The starting design was a 118-residue nanobody directed at integration host factor subunit beta.

Target: MTKSELIASLKADNPHLTERDVETIVSTIFDEISNALARGARVELRGFGAFTIKRRDARVGRNPRTGETVSVDEKVVPFFKAGKELRERVNNGTRKNGGSADAASGG

Starting nanobody: QVQLVESGGGLVQPGGSLRLSCVASGFTVTFILSNWFRQAPGKEREFVAGVLSIIDKTYYADSVKGRFTVSRDDAKNTVYLQMNSLKPEDTGVYYCKRMIRVTLESLWGQGTQVTVSS

Numbering runs sequentially along each chain, with no antibody scheme. All structures and binding outcomes here were computational estimates, and none was measured.

The nanobody sat across a largely helical surface. Its N35, F47, Y59 and K97 met target D13, H16 and neighbouring residues, while K57 formed a salt bridge with target D21. Binder I32, L52, I54 and L104 gathered around target I25. In CDR3, R101 paired with target E32 and V102 rested against target L45. This design was the first reference.

## Mutant 1: Y59F, R101W

The predicted effect of Y59F with R101W was weaker binding. Binder Y59 had hydrogen-bonded to target D21, and R101 had supplied the salt bridge to E32. Both of those bonds depend on groups the mutations removed, but no reliable pose emerged to show what replaced them.

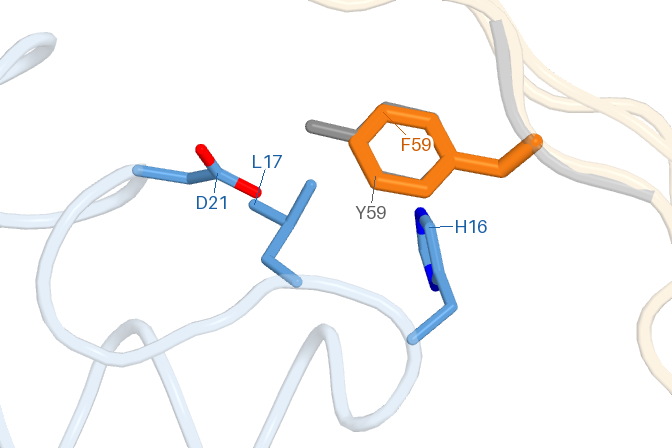
Y59F laid onto the earlier pose near target H16, L17 and D21, with the old side chain gray, the new one orange and target residues blue. These views use one predicted model apiece and draw its polar contacts as dashes; some don't hold up in repeat predictions, and the text doesn't count them.

## Mutant 2: Y59F, R101W, V102G

If tested, Y59F, R101W and V102G together would be expected to beat the reference. Binder F59 lay against target H16, L17 and D21. W101 covered the hydrophobic target residues I29, V43 and L45 and hydrogen-bonded to E32, suiting an indole's greasy face and polar NH. G102 only grazed I29 and L45.

Only V102G separated this from mutant 1, so it made the difference in this background, perhaps by giving the tryptophan room or letting the loop bend. All three mutations entered the new reference.

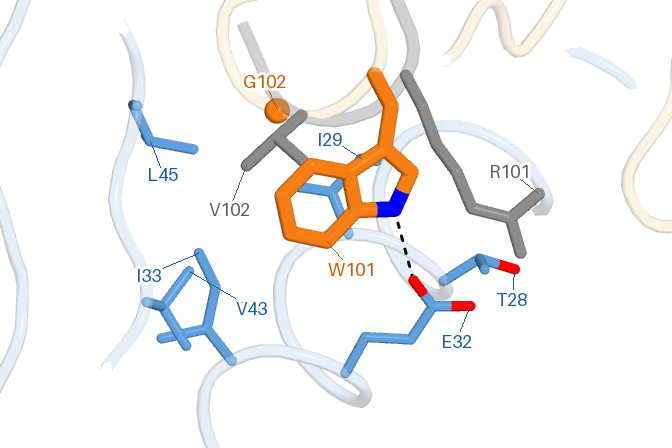
R101W and V102G with target T28, I29, E32, I33, V43 and L45.

## Mutant 3: G102F, E105K, S106V

Given G102F, E105K and S106V, the binder was predicted to bind far worse. Its E105 and S106 had made no consistent target contact, and the mutant could not be placed with confidence. A ring at 102 may have disturbed the loop beside W101, though the charge reversal could also have mattered.

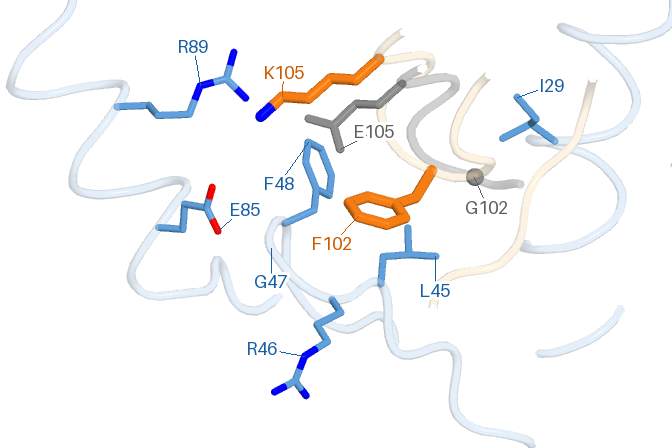
G102F and E105K with target I29, L45, R46, F48 and R89.

## Mutant 4: M99L, E105G

Binding was modelled for M99L with E105G, and the pair hurt it badly. Binder M99 had only brushed target L10, N14 and I25, and the mutant had no dependable pose. Such sparse contacts did not explain the loss.

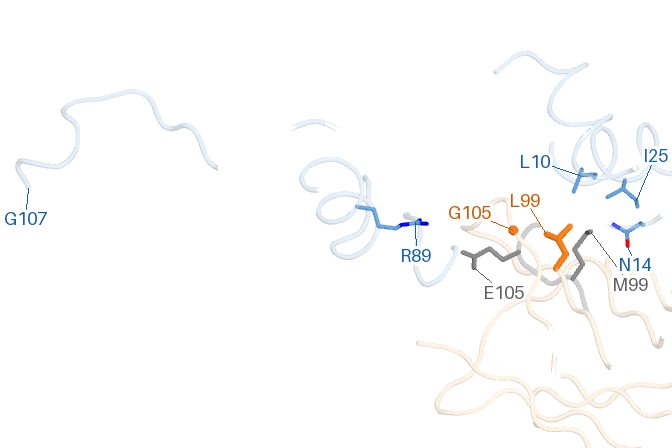
M99L and E105G with target L10, N14, I25 and R89.

## Mutant 5: M99I, L104Y

For M99I with L104Y, predicted affinity fell far below the reference. Binder L104 had nestled against target I25 and I29, where a larger, hydroxyl-bearing ring might fit poorly. With the pose uncertain, its effect could not be separated from that of branching at 99.

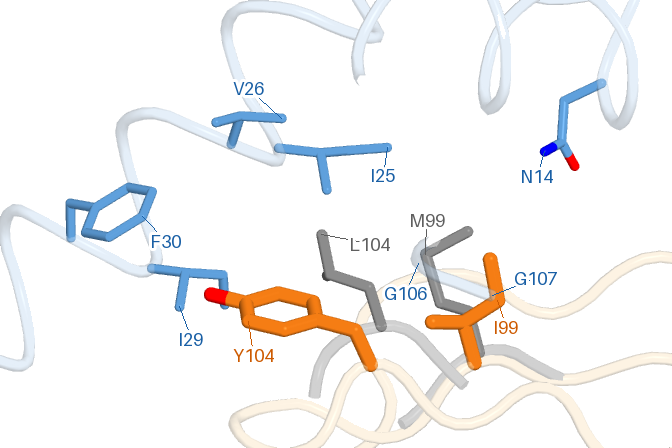
L104Y and M99I laid onto the earlier pose near target N14, I25, V26, I29 and F30.

## Mutant 6: M99N, S106L

What M99N and S106L did to computed binding was weaken it sharply, leaving no convincing pose. Every replacement of binder M99 had now fared badly, hinting that methionine supported the CDR3 conformation, although each came with another mutation.

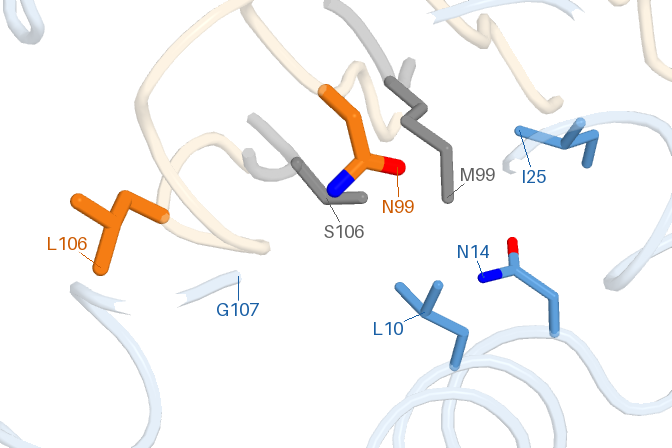
M99N and S106L with target L10, N14 and I25.

## Mutant 7: G102Y, E105T, S106F

In a test, G102Y, E105T and S106F would be expected to trail the reference by a wide margin. Two aromatic rings replaced small binder residues that had made little or no contact. They may have distorted CDR3, but the placement was too uncertain to tell.

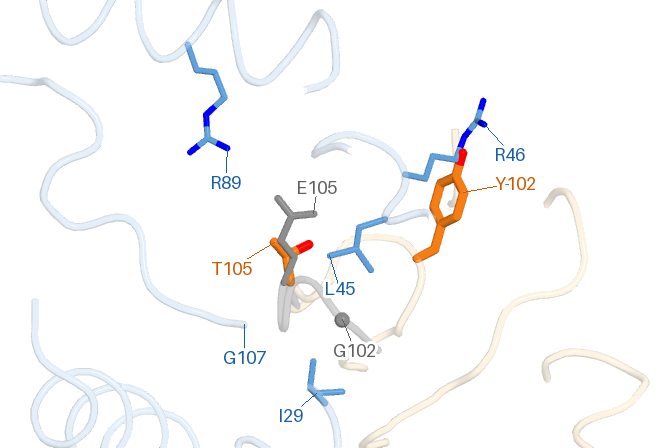
G102Y and E105T laid onto the earlier pose near target I29, L45, R46 and R89.

## Mutant 8: I32R, I54F

With I32R and I54F, the binder was predicted to hold the target much less well. Binder I32 had touched target I25 and I29, and I54 had lain along T24, I25 and T28. No trustworthy pose resulted. A charge near those isoleucines, or a wider ring against the helix, could each have been costly.

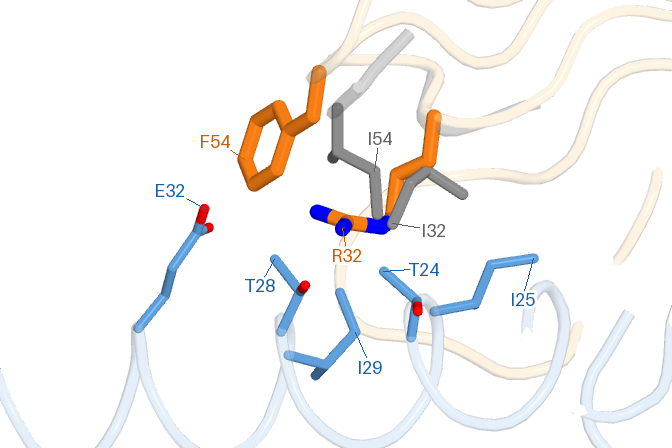
I54F and I32R laid onto the earlier pose near target T24, I25, T28, I29 and E32.

## Mutant 9: W101R, S106T

W101R with S106T was evaluated next and greatly reduced predicted binding. The mutant found no settled position. Arginine probably could not match the tryptophan's coverage of target I29, V43 and L45, though a contribution from S106T was not excluded.

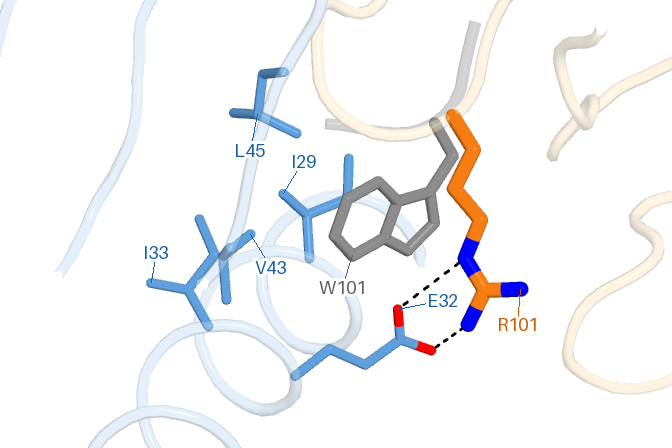
W101R with target I29, E32, I33, V43 and L45.

## Mutant 10: L52I, W101F, T103F

The affinity prediction for L52I, W101F and T103F was a decline from the reference. The pose shifted, although binder I52 kept the contact with target I25. F101 met I29, L45 and F48 but lost V43 and the E32 hydrogen bond, which phenylalanine's ring cannot donate. F103 reached target L86 and R89, whereas T103 had skimmed L45, R46 and F48. Binder F27 moved from target R46 to E85. The new contacts apparently did not repay those lost.

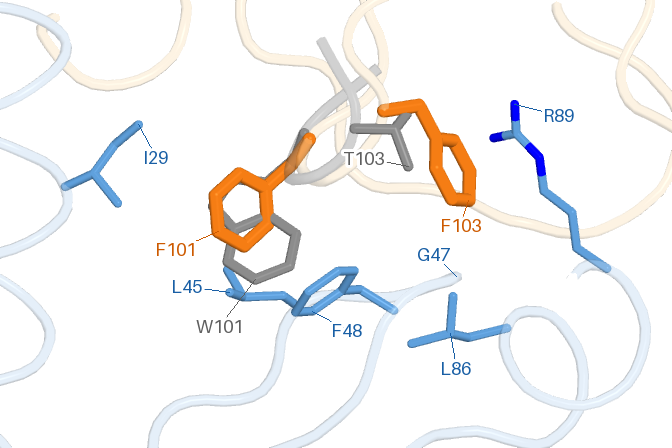
W101F and T103F, with the old binder laid onto the new pose, near target I29, L45, F48, L86 and R89.

## Mutant 11: F59Y, G102S

F59Y with G102S weakened modelled binding severely and gave no reliable pose. Tyrosine at binder position 59 had been compatible with target H16, L17 and D21 in the starting design, which cast some suspicion on losing the flexible glycine beside W101.

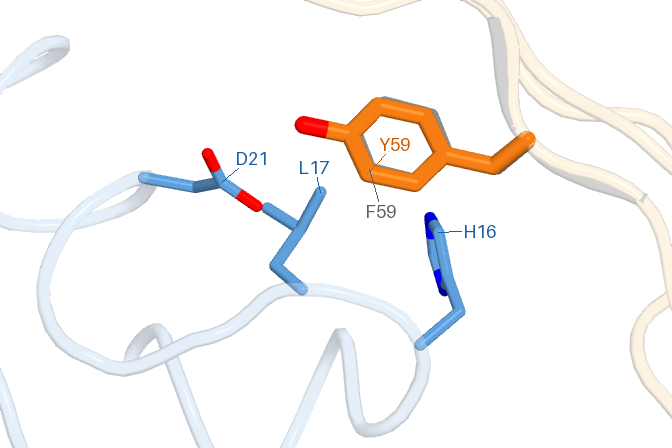
F59Y laid onto the earlier pose near target H16, L17 and D21.

## Mutant 12: F27D, L104D, E105S

If tested, F27D, L104D and E105S would be expected to finish far behind the reference. Binder F27 had leaned on target R46, and L104 on I25 and I29. Aspartate might pair with arginine, but it is a poor partner for isoleucines. No clear pose emerged to distinguish these effects.

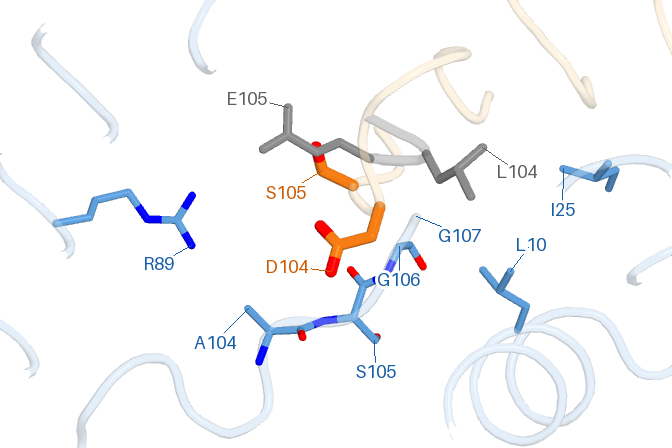
L104D and E105S laid onto the earlier pose near target L10, I25 and R89.

## Mutant 13: W101R, G102F, S106N

Given W101R, G102F and S106N, the nanobody was predicted to bind far more weakly. Binder R101 regained the salt bridge to target E32, F102 settled against I29 and L45, and N106 just reached D13. Meanwhile, L104 lost target I25. A ring could therefore fit at 102, at least beside arginine, but this arrangement seemed a poor substitute for tryptophan followed by glycine.

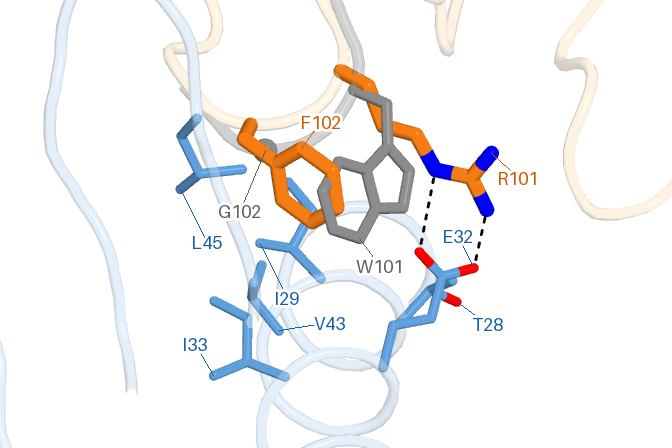
W101R and G102F with target T28, I29, E32, I33, V43 and L45.

## Mutant 14: F59Y, G102R

Binding was computed for F59Y with G102R and dropped steeply. The pose was again unresolved. Arginine brought bulk and charge where binder G102 had bordered hydrophobic target I29 and L45, but as in mutant 11, the restored tyrosine could have shared the blame.

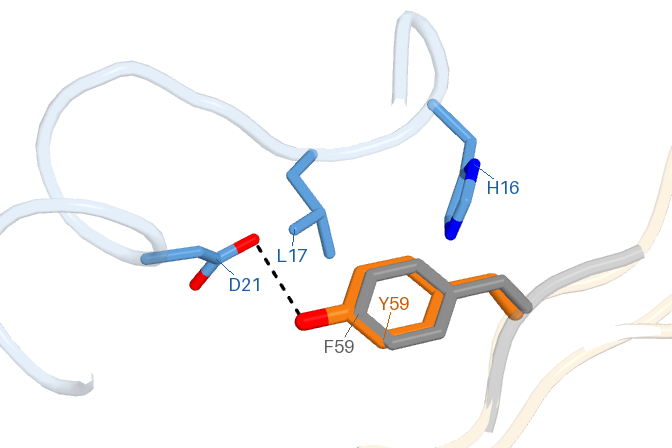
F59Y with target H16, L17 and D21.

## Mutant 15: L33F, S106A

Predicted affinity for L33F with S106A showed a large decline. Binder L33 had made only light contact with target N14 and L17 in the reference. Phenylalanine may have been too large there, but without a credible pose the cause stayed open.

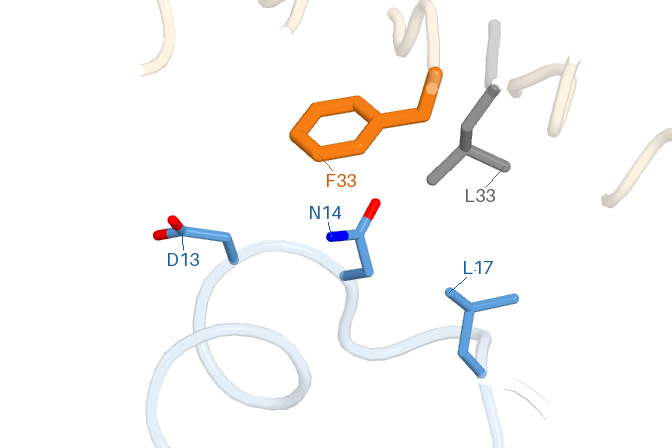
L33F with target D13, N14 and L17.

## Mutant 16: L52G, S106Q

What L52G and S106Q did to predicted binding was strengthen it greatly. Binder Q106 hydrogen-bonded to target D13 and N14, which serine had not engaged. Its amide plausibly had the reach that the shorter asparagine of mutant 13 lacked.

G52 gave up leucine's contact with target I25, while binder I54 gained I29 and I55 gained D21 and T24, suggesting that CDR2 had resettled along the helix. Binder I32 lost its contacts, and the K57 salt bridge to target D21 disappeared. Neither mutation was tried alone, so they shared the credit, and both were kept.

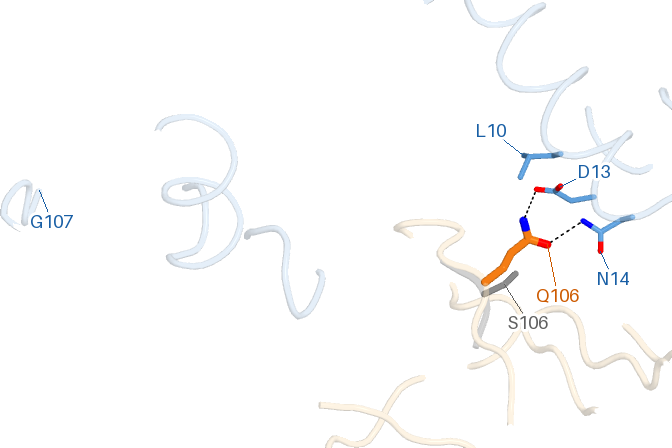
S106Q with target L10, D13 and N14.

## What the target wants

Mutant 16 was the best design overall, carrying L52G, Y59F, R101W, V102G and S106Q. Its interface was confidently modelled, and its predicted binding far exceeded that of the start.

Final nanobody: QVQLVESGGGLVQPGGSLRLSCVASGFTVTFILSNWFRQAPGKEREFVAGVGSIIDKTFYADSVKGRFTVSRDDAKNTVYLQMNSLKPEDTGVYYCKRMIWGTLEQLWGQGTQVTVSS

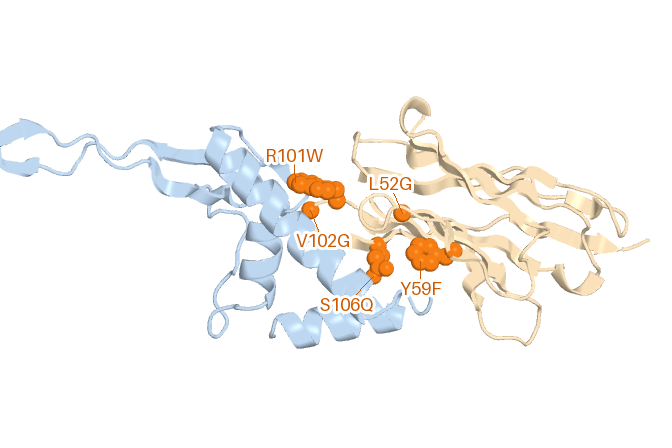
The final complex, with the target pale blue, the binder pale orange and side chains that differ from the start as orange spheres.

The predictions favored a large aromatic with a hydrogen-bond donor at binder position 101, where tryptophan covered target I29, I33, V43 and L45 and bonded to E32. They favored glycine beside it at 102, with T103 against target L45 and F48, and F27 against R46.

Along the target helix from D21 to I29, they favored the aliphatic binder residues I54 and I55, with glycine at 52. Target H16 was met by the rings of binder F47 and F59, while the neighbouring polar groups took hydrogen bonds: binder N35 to N14 and H16, K97 to the D13 backbone, and Q106 to D13 and N14.

The predictions disfavored combinations that replaced binder W101, G102 or M99, or put charge at 32 or 104 beside the target's isoleucines. Those warnings came from grouped mutations, so they are less certain for any one position. Salt bridges to target D21 and E32 appeared dispensable, since the best design had neither.